Student: The target is a KaiC-like domain-containing protein from the DPANN group.
Target sequence: MVDIKSELKSNQTILFVMSSGEYNENIVSVIKKLSGNICYITTNKTFYSLKEIFLKKKIEIGNIVFIDTISKAMMKIPDQSEDVYYVSSPGALTELSLVIKKFLKHDFDYLVFDAVTNLLTYQDNNMCNKFLADLVDKVKRSKTRAIFYAVESSNNEDLIAKVGTVVDKVIRGKFSKSFVLSNEKIEKIKINKEG
Starting nanobody, numbered straight through from 1: QVQLVESGGGLVQAGGSLRLSCAASGSIFRLYTMGWYRQAPGKERELVAAISSDGSTNYADSVKGRFTISRDNAKNTVYLQMNSLKPEDTAVYYCNFDRTLPVGPGDLTKDYWGKGTPVTVSS

Modelled complex:
Amino acid sequence: MVDIKSELKSNQTILFVMSSGEYNENIVSVIKKLSGNICYITTNKTFYSLKEIFLKKKIEIGNIVFIDTISKAMMKIPDQSEDVYYVSSPGALTELSLVIKKFLKHDFDYLVFDAVTNLLTYQDNNMCNKFLADLVDKVKRSKTRAIFYAVESSNNEDLIAKVGTVVDKVIRGKFSKSFVLSNEKIEKIKINKEG
Amino acid sequence: QVQLVESGGGLVQAGGSLRLSCAASGSIFRLYTMGWYRQAPGKERELVAAISSDGSTNYADSVKGRFTISRDNAKNTVYLQMNSLKPEDTAVYYCNFDRTLPVGPGDLTKDYWGKGTPVTVSS
Repeated sequence: MVDIKSELKSNQTILFVMSSGEYNENIVSVIKKLSGNICYITTNKTFYSLKEIFLKKKIEIGNIVFIDTISKAMMKIPDQSEDVYYVSSPGALTELSLVIKKFLKHDFDYLVFDAVTNLLTYQDNNMCNKFLADLVDKVKRSKTRAIFYAVESSNNEDLIAKVGTVVDKVIRGKFSKSFVLSNEKIEKIKINKEG
Repeated sequence: QVQLVESGGGLVQAGGSLRLSCAASGSIFRLYTMGWYRQAPGKERELVAAISSDGSTNYADSVKGRFTISRDNAKNTVYLQMNSLKPEDTAVYYCNFDRTLPVGPGDLTKDYWGKGTPVTVSS
């Protein structure tokens, strides 16, 4: 059995595909296993929601800087607060790309993108694909190792398949367990198992 | 949570030297500007020295050439080497952590401080 930390040592860029039922436990499990400085991009949960989740699970966040793409679209807030930078919306892909590029210059050990599939709520497939392909390329040119979360639904198979062709490895997993799929043999397995 | 712990203060004769240290935890220290401020009794707190994330330094005119700020990002520590000390350098010295991320507009207030380390320079 292969864990996320070991996979990131062997593969600079990983797409981690999960069901909606696995999401809340997986985001905690991944962060617990990563040791080092993390740049965490959230398109799903606000910074404060993630902070409360991690602290409740006894995860110290002093090694994490957040890019929150959600909160500024909902309320008037400054461009940043303590260890979080706010982007205008999840759909502001040009702004988000520039902010991530600037953070990549600071030698983060890891980048966590939570989640690529949520971008489809705000932008079409072509815009999301161009953004993610460019981001993966920027990560590969840096020292940072990246894990991208994908939460499966009936409407995002094409995005997941396309991103899977540009990352080094695609992993499908469940609570406290990950299944490794070869990039050459990415099978069309919908992990949609009721418990 | 962020913690700043100053050390290295004490009593020293005029012309002497001290090295102050500030150990920081609870954040990615190398991303931010760190500084030293001082406050003498009955006076306002004033900037002594600052060092940015890229290593650029800034000094108060009263300490230029005598004080040197430096940082060790691996240890999350900032230092103030104080040479040729004068009685007017007597103050409580405070470490400051400017939490403005070096990626875009923003200017967070400099309101996070350590407890301070007293320095007394006798004549």
Everything said here about structure or about the effect of a sequence change is inferred from a structure prediction model's score for the interface, not measured.

Student: Take the variant Pro102Lys/Lys110Arg. Both positions are in the binder's CDR3. Pro102 packs against the target's His106, while Lys110 has no steady target contact. Would the pair help or hurt the interaction with the target?

Tutor: Help, by a plain margin in the predictions, so both mutations are carried forward. Lys102 now makes a backbone hydrogen bond to the target's His106, and Arg110 lies against Glu82 and forms a salt bridge with Asp83. The modelled pose also shifts, so credit can't be divided between the two. Arg110's positive charge meeting an acidic patch is one plausible contributor.

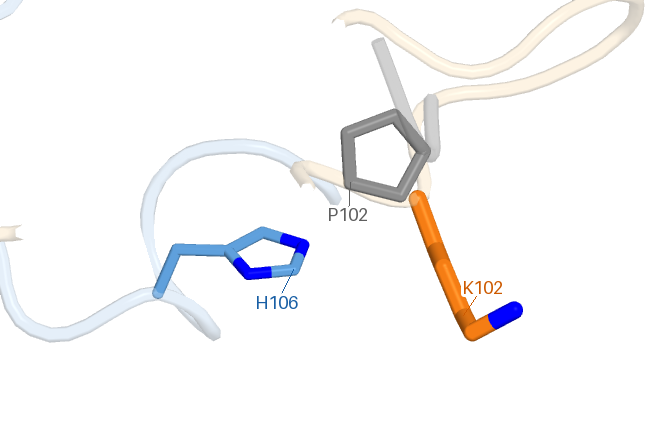
Pro102Lys beside the target's His106, with the old side chain in gray, the new one in orange and the target residue in blue. Each close-up shows one of several predicted models, with close polar atoms joined by dashes; a bond that most other predictions lack is treated as absent in the text.

Student: On that running best, what's Arg30His/Leu108Asn likely to do to binding? Arg30, in CDR1, only grazes the target's Gly36 and Asn37. Leu108, in CDR3, packs against Glu82 and Val84.

Tutor: Likely diminish it, and by a lot, so the running best stays. The model no longer places the binder reliably, which leaves no new contacts to read. Asn108 would set a polar side chain against Val84 where a greasy one sat, which may matter, but this pair alone can't say which mutation does the damage.

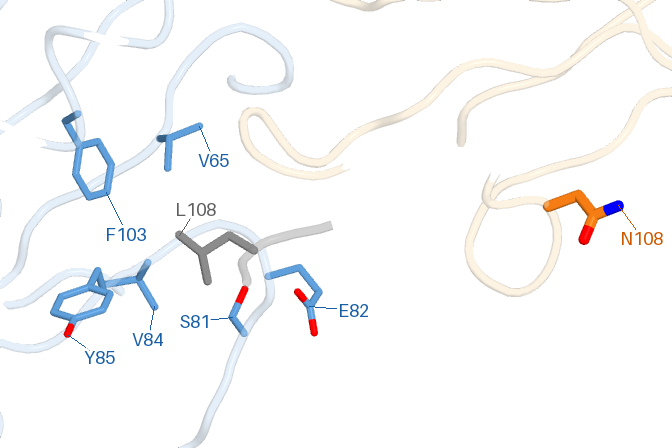
Leu108Asn laid onto the earlier design's pose, with the target's Val65, Ser81, Glu82, Val84, Tyr85 and Phe103.

Student: Should I expect Ser27Tyr/Leu31Thr to leave binding to the target intact, or change it? Both are in CDR1. Ser27 makes a backbone hydrogen bond to the target's Glu60, and Leu31 packs on Asn37 and Phe108.

Tutor: Leave it intact, as far as the model can tell; the running best is kept. Tyr27 packs on the target's Ser35, Gly36 and Asn63, while Thr31 rests on His106 and Asp107. The likely reading is a trade: new contacts from the larger Tyr27 offset what is lost elsewhere.

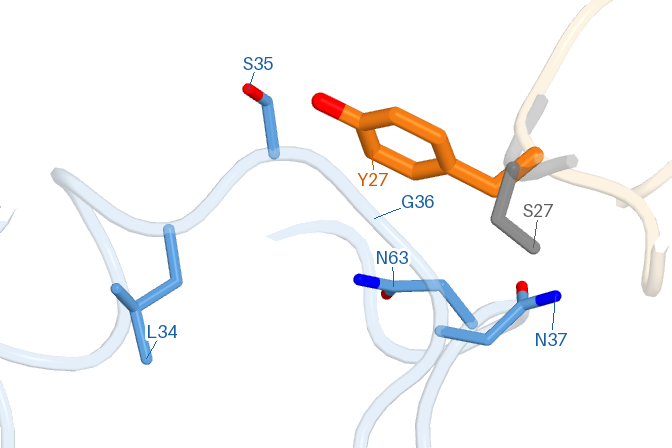
Ser27Tyr, with the old binder laid onto the new pose, near the target's Leu34, Ser35, Gly36, Asn37 and Asn63.

Student: Would Phe29Ala help or hurt the interaction with the target? Phe29 is in CDR1 and packs on the target's Gly62.

Tutor: Help, and the predicted gain is large, so Ala29 joins the running best. Ala29 itself does little more than brush Asn37. Its neighbours change instead: Ile28 gains a backbone hydrogen bond to Asn37 and packs on Asn63, and Arg30 now lies against Asp107. Ser27 gives up its backbone bond to Glu60. Perhaps removing a bulky ring lets the rest of the loop settle closer to the target.

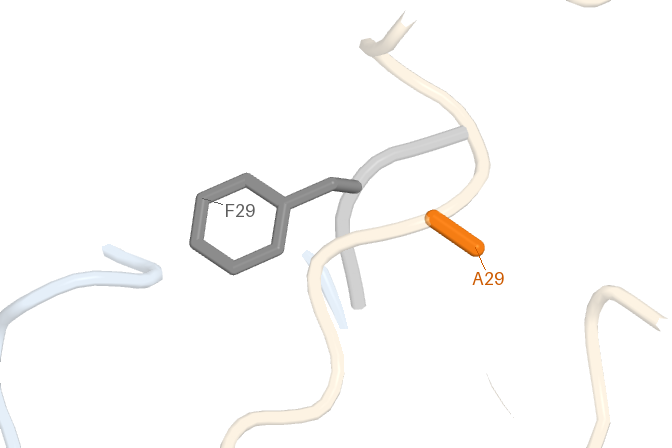
Phe29Ala, with the old binder laid onto the new pose; no target residue is close enough to be drawn.

Student: What's Tyr32Pro/Thr109Asp likely to do to binding? Tyr32, in CDR1, has no steady target contact now. Thr109, in CDR3, makes a backbone hydrogen bond to the target's Glu82.

Tutor: Likely diminish it, severely; the running best stands. The predicted placement becomes too uncertain to interpret. Asp109 would bring a negative charge close to the negative Glu82, a plausible problem, but Tyr32Pro came along with it and could be at fault too.

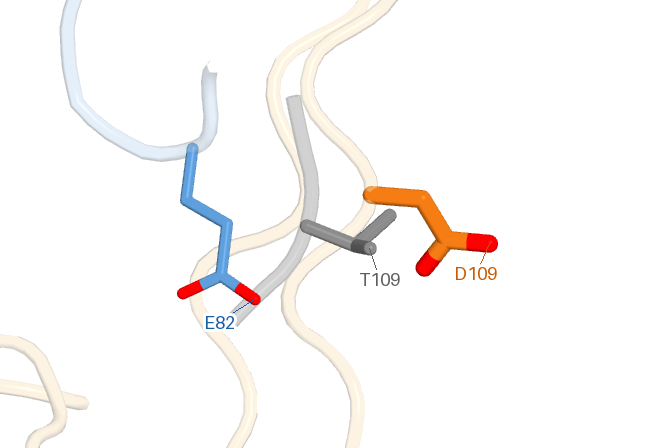
Thr109Asp beside the target's Glu82.

Student: Should I expect Leu108Asn, by itself this time, to leave binding to the target intact, or change it? Leu108 still packs on Glu82 and Val84.

Tutor: Change it, for the worse, and the predicted loss is large. The running best is unchanged. Again the model gives no dependable pose. Now the mutation is isolated: Asn108 alone is enough to spoil the prediction, probably because a polar side chain replaces a greasy one beside Val84.

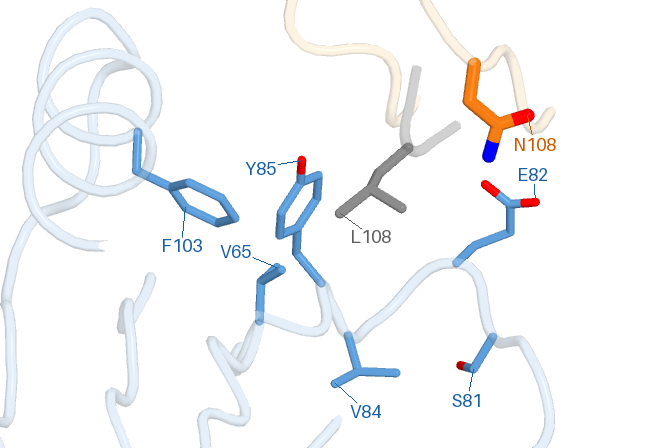
Leu108Asn alone, laid onto the earlier design's pose, with the target's Val65, Ser81, Glu82, Val84, Tyr85 and Phe103.

Student: Would Arg30Asn help or hurt the interaction with the target? Arg30 packs on Asp107 and forms salt bridges with Asp107 and Asp109.

Tutor: Neither, really, by the prediction, and the running best keeps Arg30. Asn30 gives up the salt bridges but makes a hydrogen bond to the target's Asp109. That suggests a polar side chain can do the job here without a full charge.

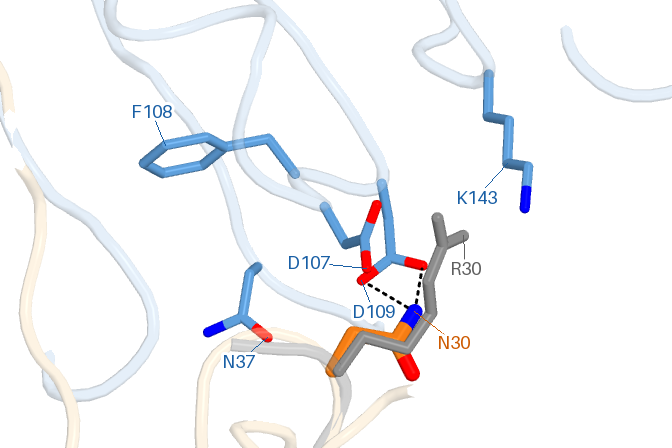
Arg30Asn near the target's Asn37, Asp107, Phe108, Asp109 and Lys143.

Student: What's Val103Ala likely to do to binding? Val103 is in CDR3 and packs on the target's Tyr85, Lys102 and Phe103.

Tutor: Likely diminish it, by a wide margin, so Val103 stays in the running best. Ala103 still reaches Tyr85 and Phe103 but not Lys102. Ile28 also loses its backbone bond to Asn37, and Leu101 its packing on Phe108. The smaller side chain probably fills this greasy spot less well.

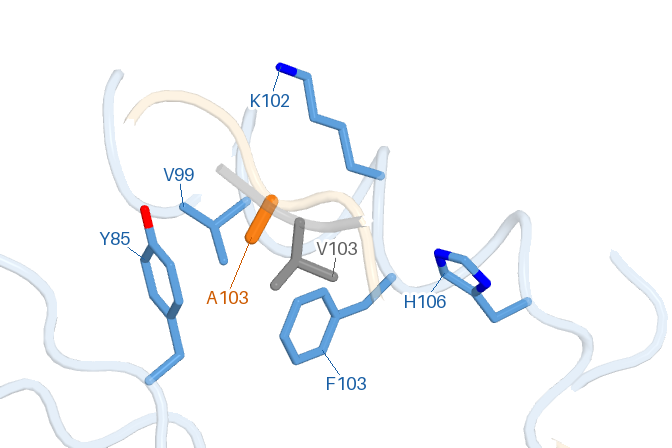
Val103Ala near the target's Tyr85, Val99, Lys102, Phe103 and His106.

Student: Should I expect Gly104Arg to leave binding to the target intact, or change it? Gly104, next along CDR3, makes only slight contact with Tyr85 and Lys102.

Tutor: Change it, for the worse, with a large predicted drop; the running best is kept. No trustworthy pose comes out. Glycine has no side chain, so a likely reason is that there is little room for a long one.

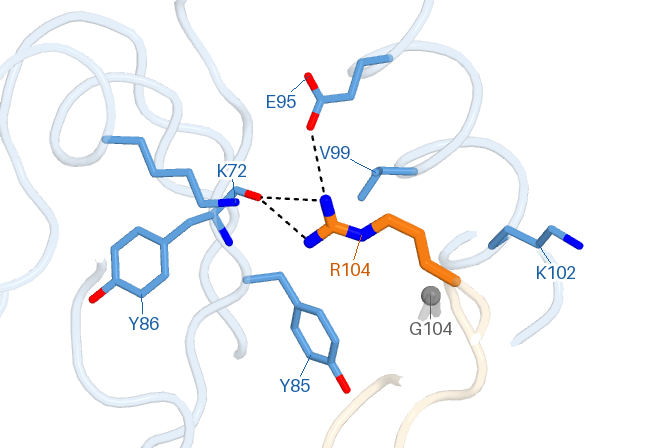
Gly104Arg near the target's Lys72, Tyr85, Tyr86, Glu95, Val99 and Lys102.

Student: Would Leu108Met/Tyr112Met help or hurt the interaction with the target? Leu108 packs on Glu82 and Val84, and Tyr112, also in CDR3, just grazes Gly62.

Tutor: Hurt, and badly, according to the model, so neither is adopted. Met108 packs on Val84 and Tyr85 but leaves Glu82, and Met112 has no steady contact. Arg30 gains a hydrogen bond to the backbone of Asp107, yet Thr109 loses its backbone bond to Glu82 and Leu101 its packing on Phe108. Those losses may explain the drop, though the two mutations can't be separated.

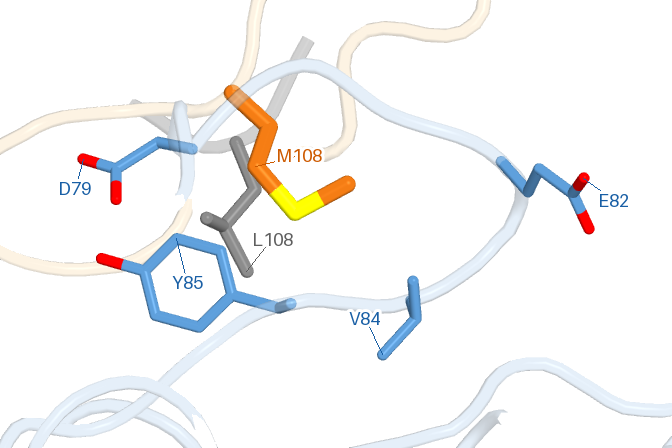
Leu108Met, with the old binder laid onto the new pose, near the target's Asp79, Glu82, Val84 and Tyr85.

Student: What's Lys102Ser likely to do to binding? Lys102 of the binder makes a backbone hydrogen bond to the target's His106.

Tutor: Likely nothing, so the running best keeps Lys102. Ser102 makes the same backbone bond to His106. Since the backbone makes the contact, the side chain seems to matter little.

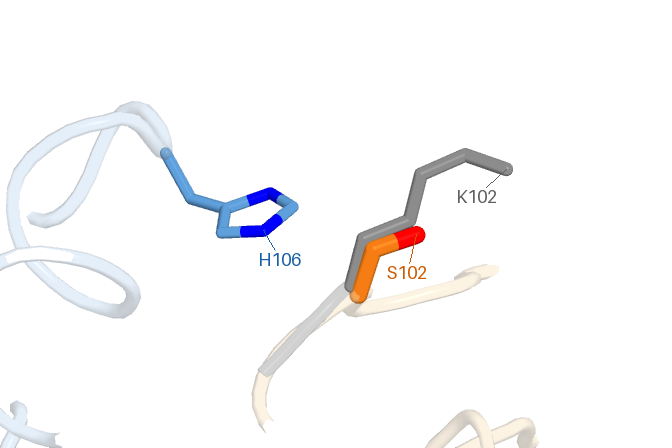
Lys102Ser beside the target's His106.

Student: Should I expect Ile28Val/Arg99Ser to leave binding to the target intact, or change it? Ile28, in CDR1, has its backbone bond to Asn37 and packs on Asn63. Arg99, in CDR3, hydrogen-bonds to the backbone of Glu82 and forms a salt bridge with Asp83.

Tutor: Change it, for the worse, and heavily in the prediction; both original residues stay. The pose is too uncertain to read. Ser99 has no charge to offer Asp83, a likely cost, but the pair doesn't show how much each mutation contributes.

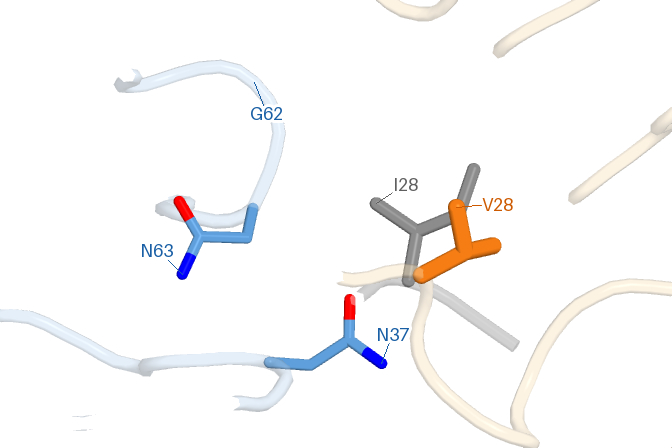
Ile28Val laid onto the earlier design's pose, near the target's Asn37, Gly62 and Asn63.

Student: Would Ser27Trp help or hurt the interaction with the target? In the running best, Ser27 hydrogen-bonds to the target's Ser35.

Tutor: Hurt, with a large predicted loss, so Ser27 remains. The model can't place this variant with any assurance. The likely trouble is size: Trp is far bulkier than Ser.

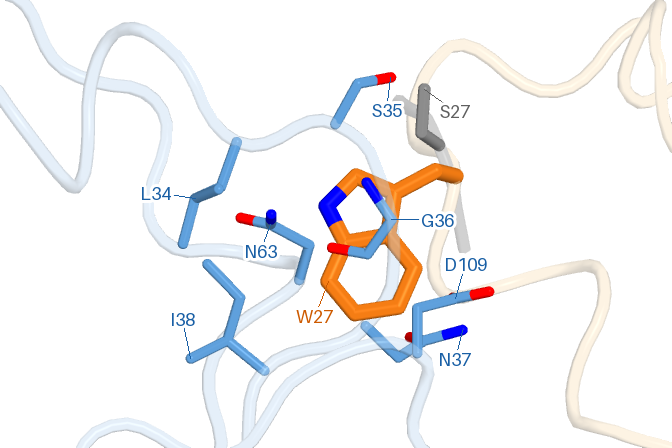
Ser27Trp laid onto the earlier design's pose, near the target's Leu34, Ser35, Gly36, Asn37, Ile38, Asn63 and Asp109.

Student: What's Ile28Thr/Leu108Tyr likely to do to binding? Ile28 holds Asn37 and Asn63, and Leu108 packs on Glu82 and Val84.

Tutor: Likely diminish it, strongly, and the running best stands. No reliable contacts emerge. Both mutations swap a purely greasy side chain for one with a hydroxyl group, which may suit these spots less, but the blame can't be assigned to either.

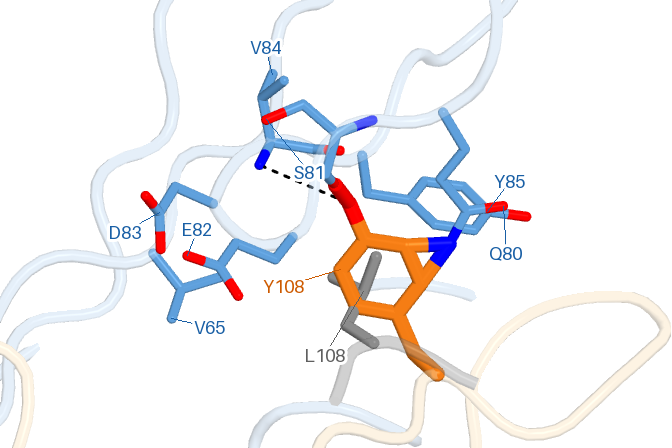
Leu108Tyr near the target's Val65, Gln80, Ser81, Glu82, Asp83, Val84 and Tyr85.

Student: Should I expect Ile28Val alone to leave binding to the target intact, or change it? The old contacts are the same: the backbone bond to Asn37 and packing on Asn63.

Tutor: Change it, for the worse; the predicted loss is plain, though smaller than for Ile28Val/Arg99Ser. Ile28 is kept. Val28 only skims Asn37, perhaps because it is slightly smaller. The gap between the two variants suggests that Arg99Ser adds harm of its own.

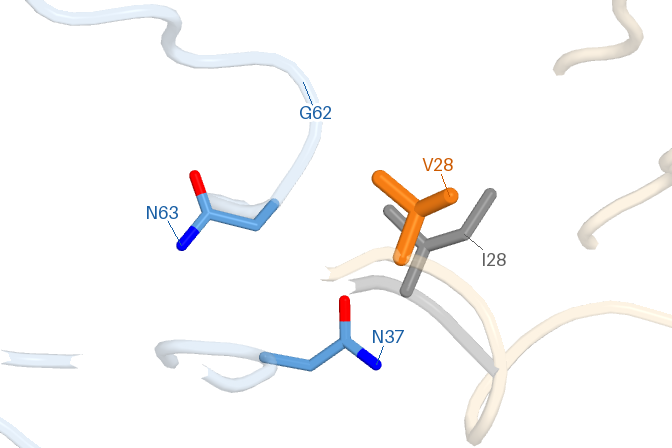
Ile28Val alone, near the target's Asn37, Gly62 and Asn63.

Student: Would Ser27Tyr/Gly104Glu help or hurt the interaction with the target? Ser27 bonds to Ser35, and Gly104 lies lightly against Tyr85 and Lys102.

Tutor: Hurt, by a large predicted margin, so the running best is untouched. The pose can't be trusted. Both mutations add bulk, which may be the problem, but they aren't separated here.

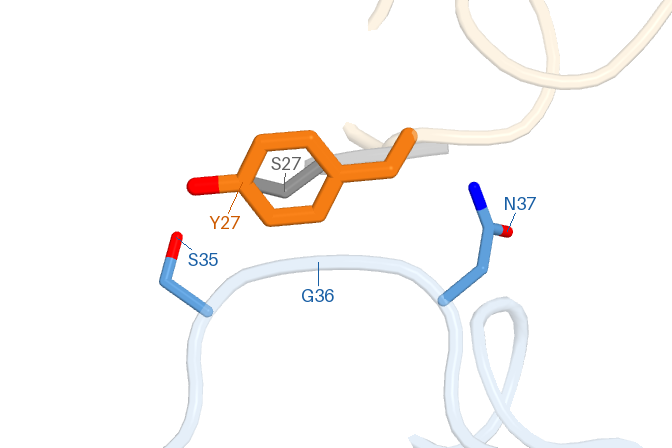
Ser27Tyr laid onto the earlier design's pose, near the target's Ser35, Gly36 and Asn37.

Student: What's Ser53Ala/Leu108Phe likely to do to binding? Ser53, in CDR2, barely meets Asp107, and Leu108 packs on Glu82 and Val84.

Tutor: Likely diminish it, by a lot, so neither is carried forward. Yet Phe108 touches more of the target: Val65, Glu82, Asp83, Val84, Tyr85 and Phe103. Meanwhile Arg99 loses its salt bridge with Asp83, and Thr109 its backbone bond to Glu82. The larger ring may disturb its neighbours, but the contacts don't fully explain the size of the drop.

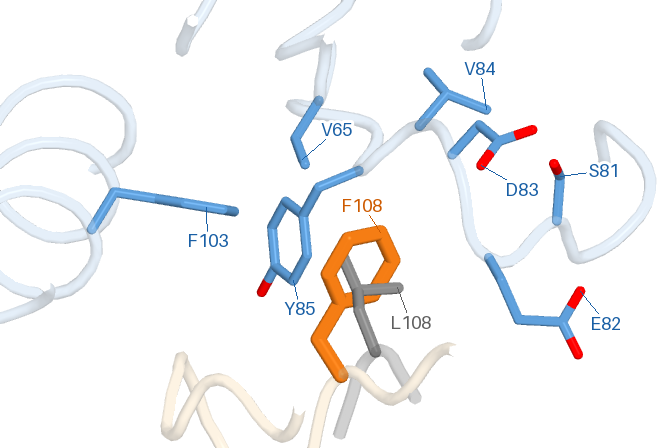
Leu108Phe near the target's Val65, Ser81, Glu82, Asp83, Val84, Tyr85 and Phe103.

Student: Should I expect Arg99Lys to leave binding to the target intact, or change it? Arg99 bonds to the backbone of Glu82 and forms the salt bridge with Asp83.

Tutor: Change it, for the worse, and the predicted loss is large; Arg99 stays. The pose is no longer dependable. Lys keeps the positive charge, so charge alone seems insufficient. Arg can make more hydrogen bonds at once, which may be what this spot needs.

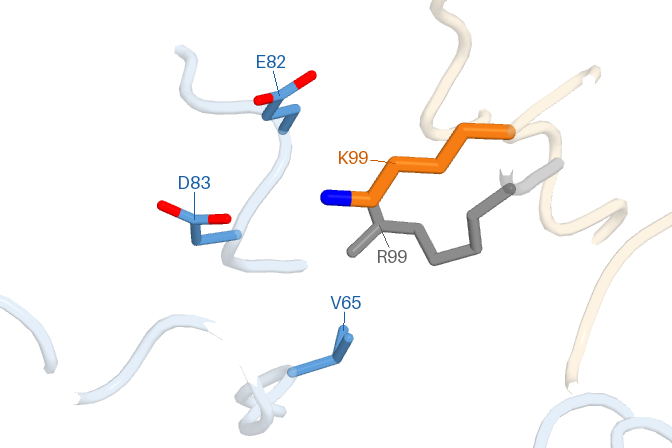
Arg99Lys near the target's Val65, Glu82 and Asp83.

Student: Which design is the overall best, then?

Tutor: The one carrying Pro102Lys, Lys110Arg and Phe29Ala. It is predicted to be far better than the start, though the modelled interface is only moderately confident.
Best design: QVQLVESGGGLVQAGGSLRLSCAASGSIARLYTMGWYRQAPGKERELVAAISSDGSTNYADSVKGRFTISRDNAKNTVYLQMNSLKPEDTAVYYCNFDRTLKVGPGDLTRDYWGKGTPVTVSS

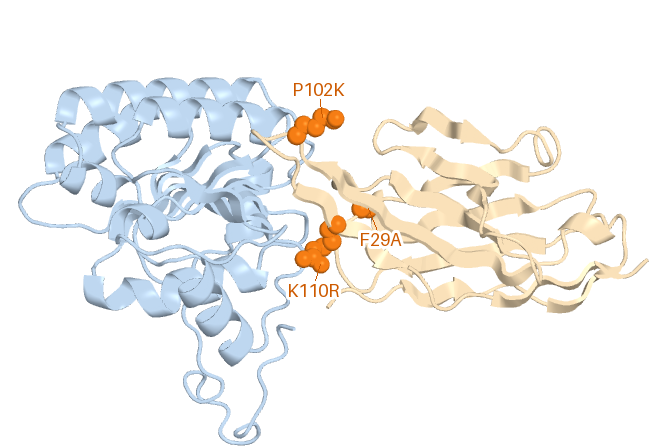
The whole final complex, target in pale blue and binder in pale orange, with the side chains that differ from the start as orange spheres.

Student: So what does this target want from a binder?

Tutor: The predictions favor a CDR3 that joins greasy contacts to positive charge. Val103 should keep its size against Tyr85, Lys102 and Phe103. Leu108 suits Val84 and Glu82: Asn fails there alone, and Met, Tyr and Phe fail in pairs, so those three remain less certain. Arg99 should stay Arg for Glu82 and Asp83, and Arg110 adds a second positive charge facing Asp83. Gly104 is best left without a side chain. Position 102 looks tolerant, since Lys and Ser give the same backbone bond to His106.

In CDR1, small Ala29 is favored over Phe, and Ile28 over Val. Position 30 accepts Arg or Asn near the target's acidic Asp107 and Asp109. At 27, keep Ser: Trp fails alone, while Tyr was neutral in one pair before Phe29Ala and poor in another after it. Above all, avoid polar replacements at 108, added bulk at 104, and the loss of Arg99.